# Binding the Exposed Strands of a Micromonospora CBM6 Domain

How does a small protein hold on to an exposed β-strand? The backbone offers hydrogen bonds that water can also satisfy, and the side chains mix oily, polar and charged groups within a short stretch. Our target, a CBM6 domain-containing protein from Micromonospora, poses this problem to an 88-residue minibinder. All structures and outcomes here come from prediction, so real binding may differ.

Target sequence: MVTSYEAESAANGLDNIRIFTCSGCSGQQKVGNIGRGMGTLRFNGVTARTGGSATVTIAYVNGESPRVGQVSVNGGPAITLTFPGTGGWSSVGTMVVTVALRPGPNTLTMFNPYSAAPDFDKITVSVR

Starting binder: DDDDDDRWVFKFTIPLDDDDPERRVRVRVIIVALDDGNRFEALVRFEDGSVRVFELTIDADLAEDDVEAFRAAVRRRLARRLRRARAR

Predicted starting complex, target first:
Amino acid sequence: MVTSYEAESAANGLDNIRIFTCSGCSGQQKVGNIGRGMGTLRFNGVTARTGGSATVTIAYVNGESPRVGQVSVNGGPAITLTFPGTGGWSSVGTMVVTVALRPGPNTLTMFNPYSAAPDFDKITVSVR
Amino acid sequence: DDDDDDRWVFKFTIPLDDDDPERRVRVRVIIVALDDGNRFEALVRFEDGSVRVFELTIDADLAEDDVEAFRAAVRRRLARRLRRARAR
């Protein structure tokens, strides 16, 4: 099962963020202003029928030097990821992470209490 | 230039009544600049799903330079607008 979730979806927890036009992004939009203890993005309703190990492909944009993003699954401990530059603020890159999901709906929260995280386009979740 | 058609999304808890601090609303607000000046449109979504739209005047430099101050200014203006609407 492979499902995509757009970052700018009204279903998501969008707290103190900015939605940018992004010509290279899915839906021509991305979510930014994440980090520095301020903007956060929570993907809601990430659904796994049976749960277990899932591969999450994060589509992101980072027009400068590497940025750090934290990812929390279901409010759990943060997974720290370093997001390399993508070559421009409209250039989408991908980052892959493996997480454990519960059966039914899950949340994935993108944040950084200390520094700026990248902008996010969408996630694609593959559950075995 | 990445601020074309850009918008901010904030969540607020706004008190509706000075005499009853428990009367408050939670809102999700989408803010869009109306021009390259100080005019913004705030689309306010309430918990019951209803939507109201307000035009706000806020120093545009805050939106780019001091997001916390911008957010506070949006909240303050909306609080005044929502209280006036209730009083009518």

The binder's first strand pairs with the target's backbone from Asn16 to Ile19, while a loop and two helices touch nearby residues. Each step mutates the running best, initially the starting binder, and is compared with it.

## Step 1

Q: The binder's loop residue Asp6 touches the target's Arg18, Phe20 and Thr21, its strand residue Trp8 lies against Arg18, and its helix residue Glu68 meets Met38. What do D6T, W8K and E68I do together?

A: The variant is a poorer predicted binder, with no reliable placement on the target. Removing an acid and adding a positive charge beside Arg18 may be responsible, but the three mutations cannot be separated here.

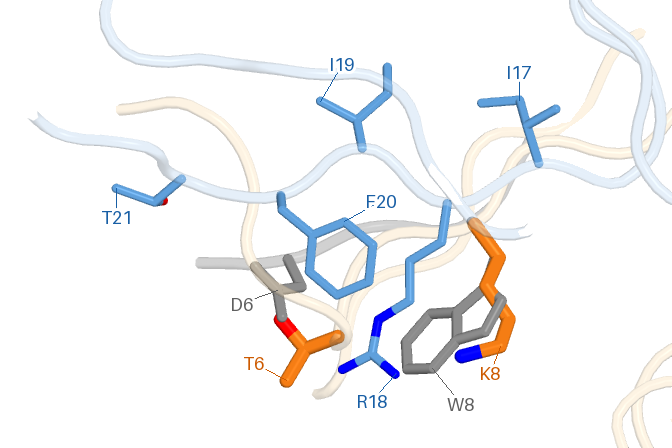
D6T and W8K near the target's Arg18, Phe20 and Thr21, with old side chains gray, new ones orange and target residues blue. The close-ups each come from a single predicted structure, whose polar contacts are dashed; the description keeps to bonds found in a majority of the models.

## Step 2

Q: In the binder's first strand, Val9 rests on the target's Leu14, Ile17 and Ile19. What happens with V9A?

A: We expect a weaker binder, and its position is uncertain. Alanine is probably too small to cover this hydrophobic patch, and it favors strands less than valine does.

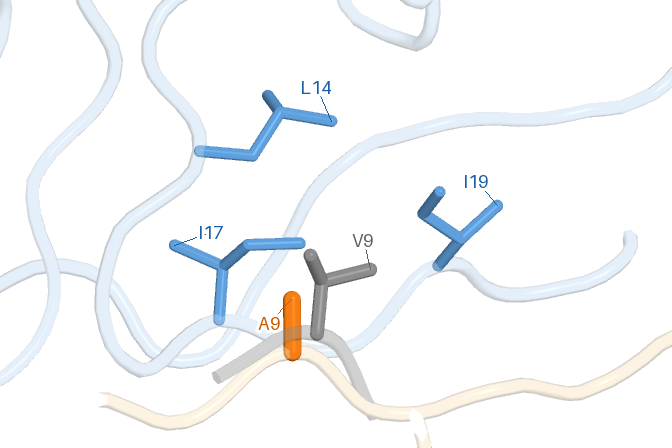
V9A beside the target's Leu14, Ile17 and Ile19.

## Step 3

Q: Next along the strand, the binder's Phe10 lies against the target's Asn16. How does F10N fare?

A: This is a poorer predicted binder, lacking a dependable pose. Two amides could hydrogen-bond in principle, but the position seems to prefer a larger, nonpolar side chain.

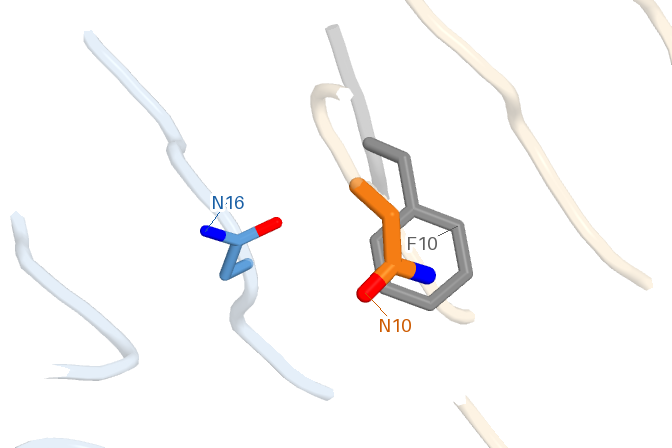
F10N beside the target's Asn16.

## Step 4

Q: The binder's Asp6 forms a salt bridge with the target's Arg18 and hydrogen-bonds to the backbone of Thr21. What follows from D6P?

A: A weaker binder is expected, and no clear docking emerges. Proline's side chain can make neither interaction, which likely matters more than any stiffening of the loop.

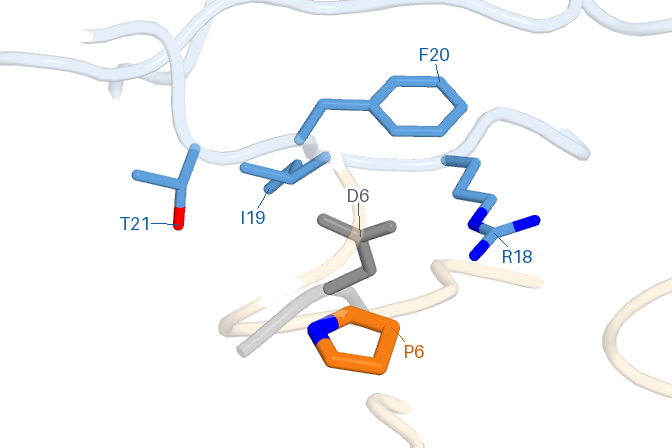
D6P near the target's Arg18, Phe20 and Thr21.

## Step 5

Q: The binder's Arg7 pairs backbones with the target's Ile19, lies against its side chain and hydrogen-bonds to Gln29. What does R7E do?

A: It gives a poorer predicted binder that cannot be placed with confidence. Glutamate may cover Ile19 less well than arginine's long stem, and it adds negative charge beside an already acidic binder loop.

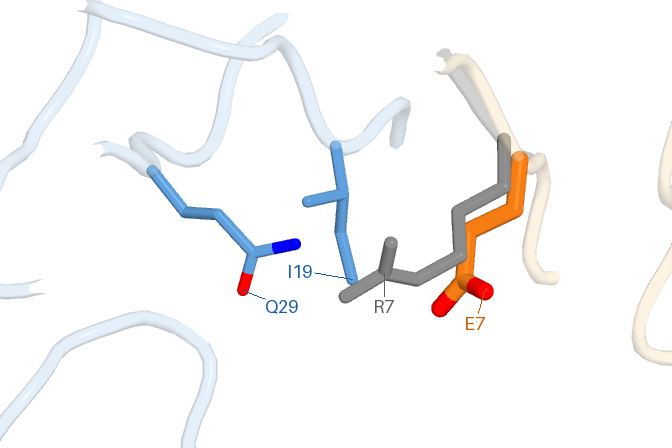
R7E beside the target's Ile19 and Gln29.

## Step 6

Q: Return to the binder's Asp6, partner of the target's Arg18. What is the effect of D6R?

A: The design is expected to be a weaker binder, with its pose unresolved. Like charges would replace a salt bridge. Since proline also fares poorly, losing the acid may be explanation enough.

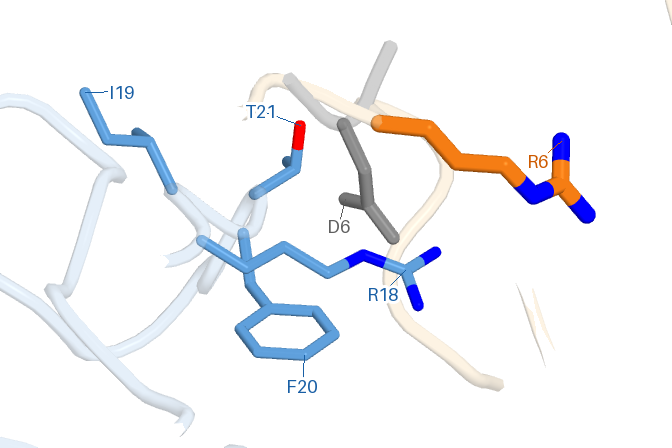
D6R near the target's Arg18, Phe20 and Thr21.

## Step 7

Q: The binder's Val9 faces the target's Leu14, Ile17 and Ile19. How does V9I compare?

A: It is a better predicted binder and becomes the running best. Ile9 touches Leu14 and Ile17 and keeps the backbone bonds to Asn16 and Ile17, though contact with Ile19 lapses. Isoleucine retains valine's strand-favoring β-branch, and its extra carbon may fill the patch more snugly.

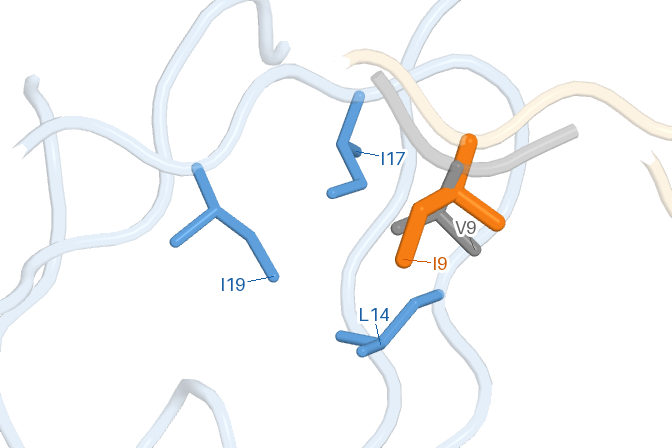
V9I beside the target's Leu14, Ile17 and Ile19.

## Step 8

Q: The binder's Arg7 still pairs with and leans on the target's Ile19. What comes of R7W?

A: The result is a much poorer predicted binder with no trustworthy pose. A broad, rigid ring may fit badly where a slender, flexible chain lay.

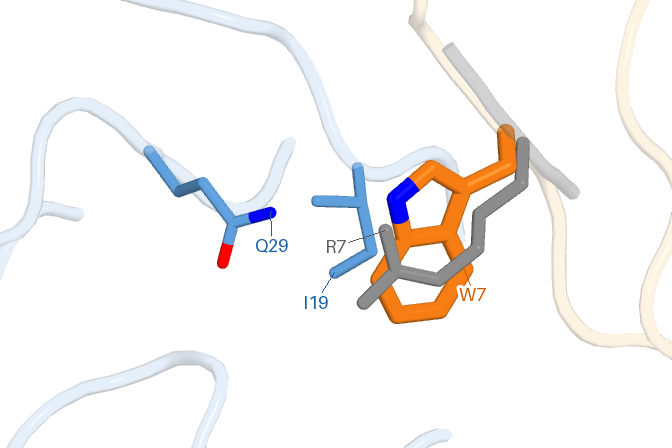
R7W beside the target's Ile19 and Gln29.

## Step 9

Q: The binder's Trp8 lies against the target's positively charged Arg18. What about W8D?

A: Expect a far weaker binder, whose placement is in doubt. Aspartate offers an opposite charge, but it is a poor strand former and probably cannot replace the broad surface that tryptophan presents to arginine.

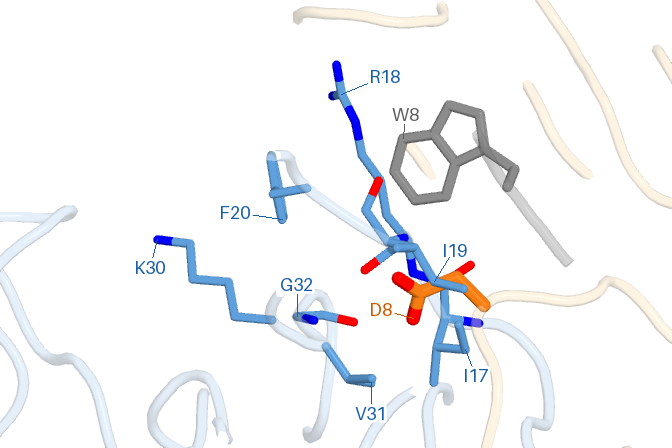
W8D near the target's Ile17, Arg18, Ile19 and Phe20.

## Step 10

Q: The binder's loop residue Asp2 grazes the target's Thr21, and its Phe10 rests on Asn16. What do D2P and F10L do together?

A: They yield a better predicted binder, and both join the running best. Pro2 hydrogen-bonds to Thr21 through its backbone, Leu10 keeps the Asn16 contact, and the backbone of the binder's Ala63 gains a bond to Arg18. A stiffer loop or a neater fit at Asn16 could help, but neither mutation is tested alone.

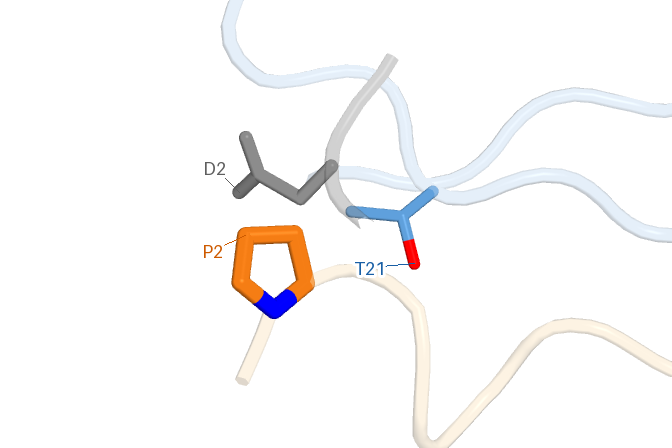
D2P beside the target's Thr21.

## Step 11

Q: The binder's Leu10 now sits against the target's Asn16. Where does L10M lead?

A: It leads to a poorer predicted binder. Met10 only brushes Asn16, suggesting that a flexible, unbranched chain covers it less steadily than leucine.

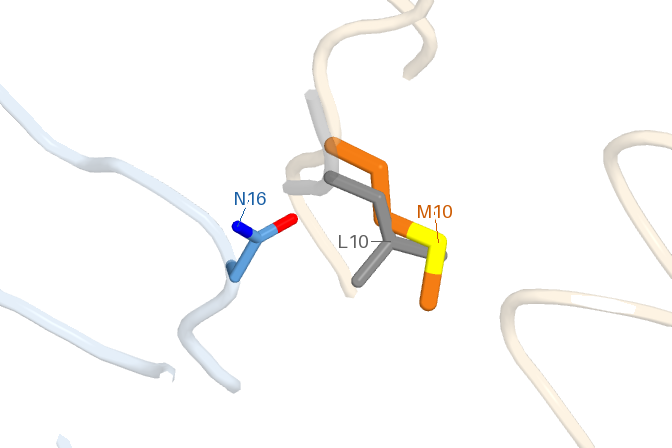
L10M beside the target's Asn16.

## Step 12

Q: The binder's Trp8 currently touches the target's Ile17, Arg18 and Asn33, while its Ile9 touches Leu14 and Ile17. What happens with W8I and I9L?

A: A much weaker binder is expected, without a convincing pose. Both positions stay hydrophobic, so shape is the likely issue: one loses its ring, the other its β-branch. Either or both could be responsible.

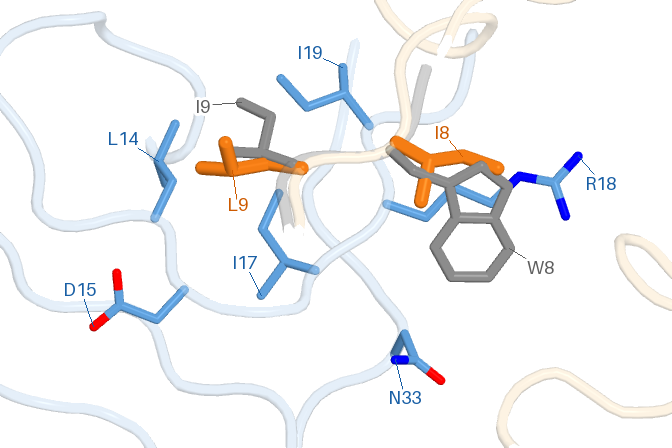
W8I and I9L near the target's Leu14, Ile17, Arg18 and Asn33.

## Step 13

Q: The binder's strand residue Lys11 forms a salt bridge with the target's Asp15, and its helix residue Glu64 forms one with Arg18. How do K11M and E64M fare?

A: Together they make a far poorer predicted binder. Met11 still touches Asp15 and keeps a backbone bond to Asn16, but Met64 has no lasting target contact. The binder's Asp4 gains a backbone bond to Thr21. Losing both salt bridges probably outweighs that gain, though their individual costs are unknown.

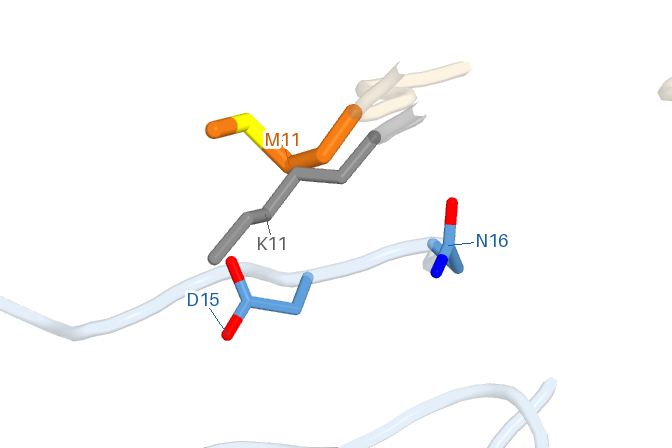
K11M beside the target's Asp15 and Asn16.

## Step 14

Q: The binder's Ile9 covers the target's Leu14 and Ile17, and its Lys11 pairs with Asp15. What do I9V and K11E bring?

A: This variant is expected to be a much weaker binder, and its docking is unclear. Valine undoes the gain of step 7, while glutamate would put an acid beside Asp15. Both plausibly contribute.

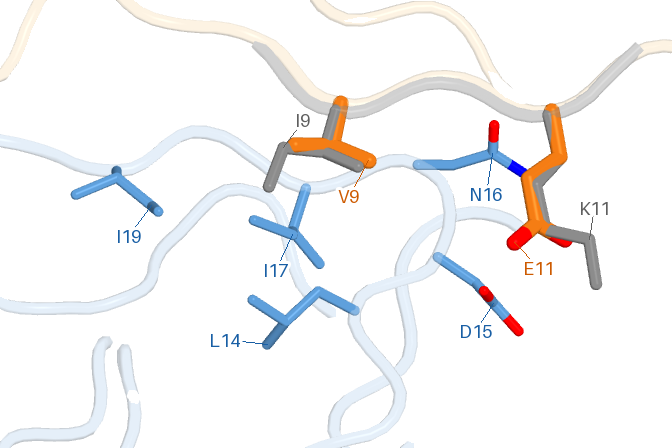
I9V and K11E near the target's Leu14, Asp15 and Ile17.

## Step 15

Q: The binder's Trp8 spans the target's Ile17, Arg18 and Asn33. What does W8V do on its own?

A: We get a much poorer predicted binder, with no settled position. Valine suits strands well, so this result, alongside W8D, points to a need for the large aromatic surface.

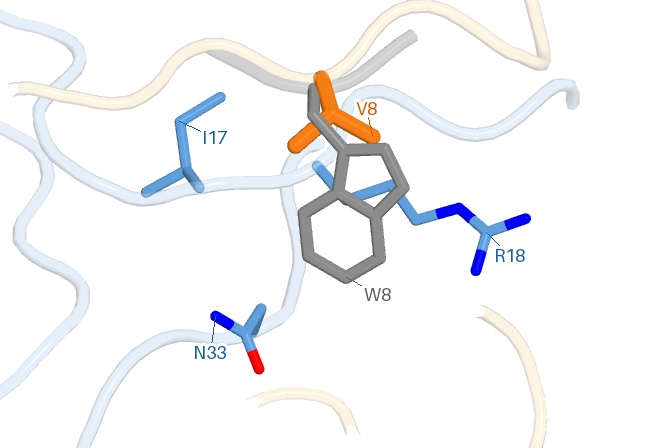
W8V near the target's Ile17, Arg18 and Asn33.

## Step 16

Q: Early in the binder's second helix, Val67 rests against the target's Asn33 and Met38. What is the effect of V67P?

A: The variant is expected to be a stronger binder and takes over as the running best. Pro67 touches both residues only lightly, while the binder's Asp6 gains another hydrogen bond to Thr21. The local contacts do not explain the gain, though proline may steady the start of the helix.

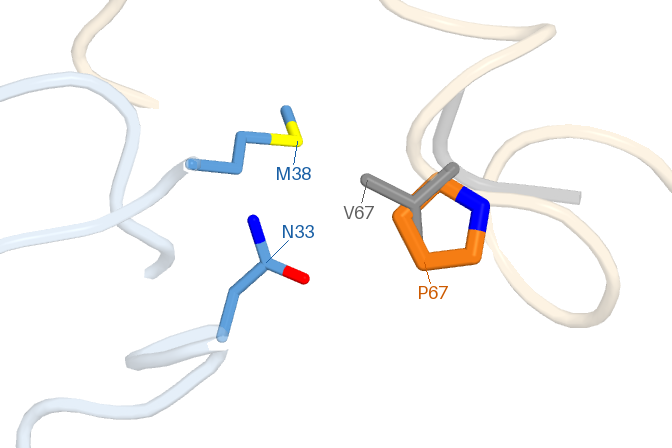
V67P beside the target's Asn33 and Met38.

## Step 17

Q: The binder's Asp6 engages the target's Arg18, Phe20 and Thr21, and its Arg7 lies along Ile19. What follows from D6K and R7T?

A: The pair gives a far poorer predicted binder. Lys6 merely skims Arg18, and Thr7 keeps the backbone pairing with Ile19 but loses the packing. The binder's Asp5 picks up hydrogen bonds to Arg18 and Thr21, apparently too little to compensate. Both mutations are suspect, given the earlier results at these positions.

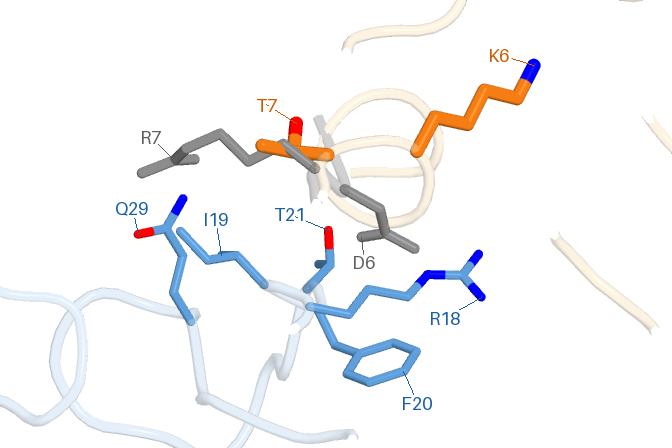
D6K and R7T near the target's Arg18, Ile19, Phe20 and Thr21.

## Step 18

Q: The binder's loop residues Asp3 and Pro21 have no steady hold on the target, and its Glu68 just reaches the target's Arg36 and Met38. What do D3E, P21E and E68I do?

A: They produce a better predicted binder, and all three enter the running best. Ile68 nestles against Arg36 and Met38, Glu3 brushes the target's Thr21, and the binder's Glu21 makes no lasting contact. Trp8 no longer touches Asn33. Isoleucine plausibly suits methionine and arginine's hydrocarbon stem, but E68I is never tested alone, and step 1 includes it with the opposite outcome.

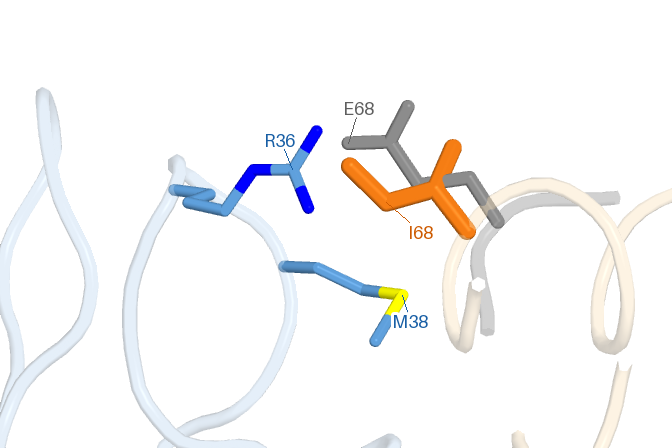
E68I beside the target's Arg36 and Met38.

## What this target wants

The design from step 18 is the best overall, carrying D2P, D3E, V9I, F10L, P21E, V67P and E68I. It is a far better predicted binder than the start, and its interface is modelled with confidence.

Final binder: DPEDDDRWILKFTIPLDDDDEERRVRVRVIIVALDDGNRFEALVRFEDGSVRVFELTIDADLAEDDPIAFRAAVRRRLARRLRRARAR

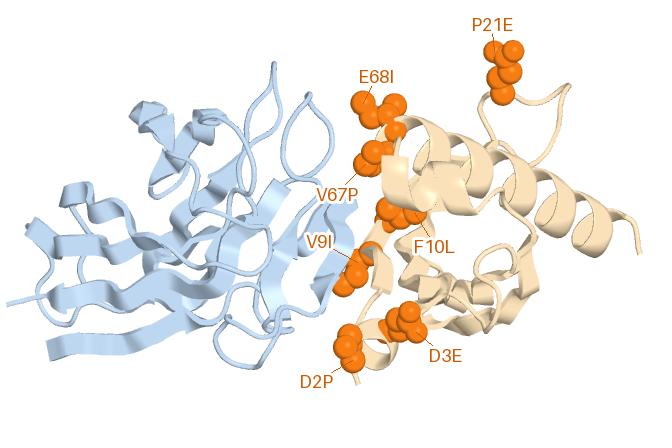
The final complex, with the target pale blue, the binder pale orange and side chains that differ from the start as orange spheres.

The predictions favor a binder strand paired with the target's Asn16, Ile17 and Ile19. Along it, they favor a long arginine at binder position 7 over Ile19, a broad tryptophan at 8 against Arg18, a β-branched isoleucine at 9 on Leu14 and Ile17, and leucine at 10 against Asn16.

Around that strand, they favor complementary charges: the binder's Asp6 and Glu64 for the target's Arg18, and its Lys11 for Asp15, although positions 11 and 64 are changed only in combinations. In the second helix, they favor proline at 67 near the target's Asn33 and, more tentatively, isoleucine at 68 against Arg36 and Met38.

What the predictions disfavor is removing the acid at binder position 6, replacing Arg7, shrinking the side chains at 8 or 9, putting asparagine or methionine at 10, and setting like charges against the target's Arg18 or Asp15.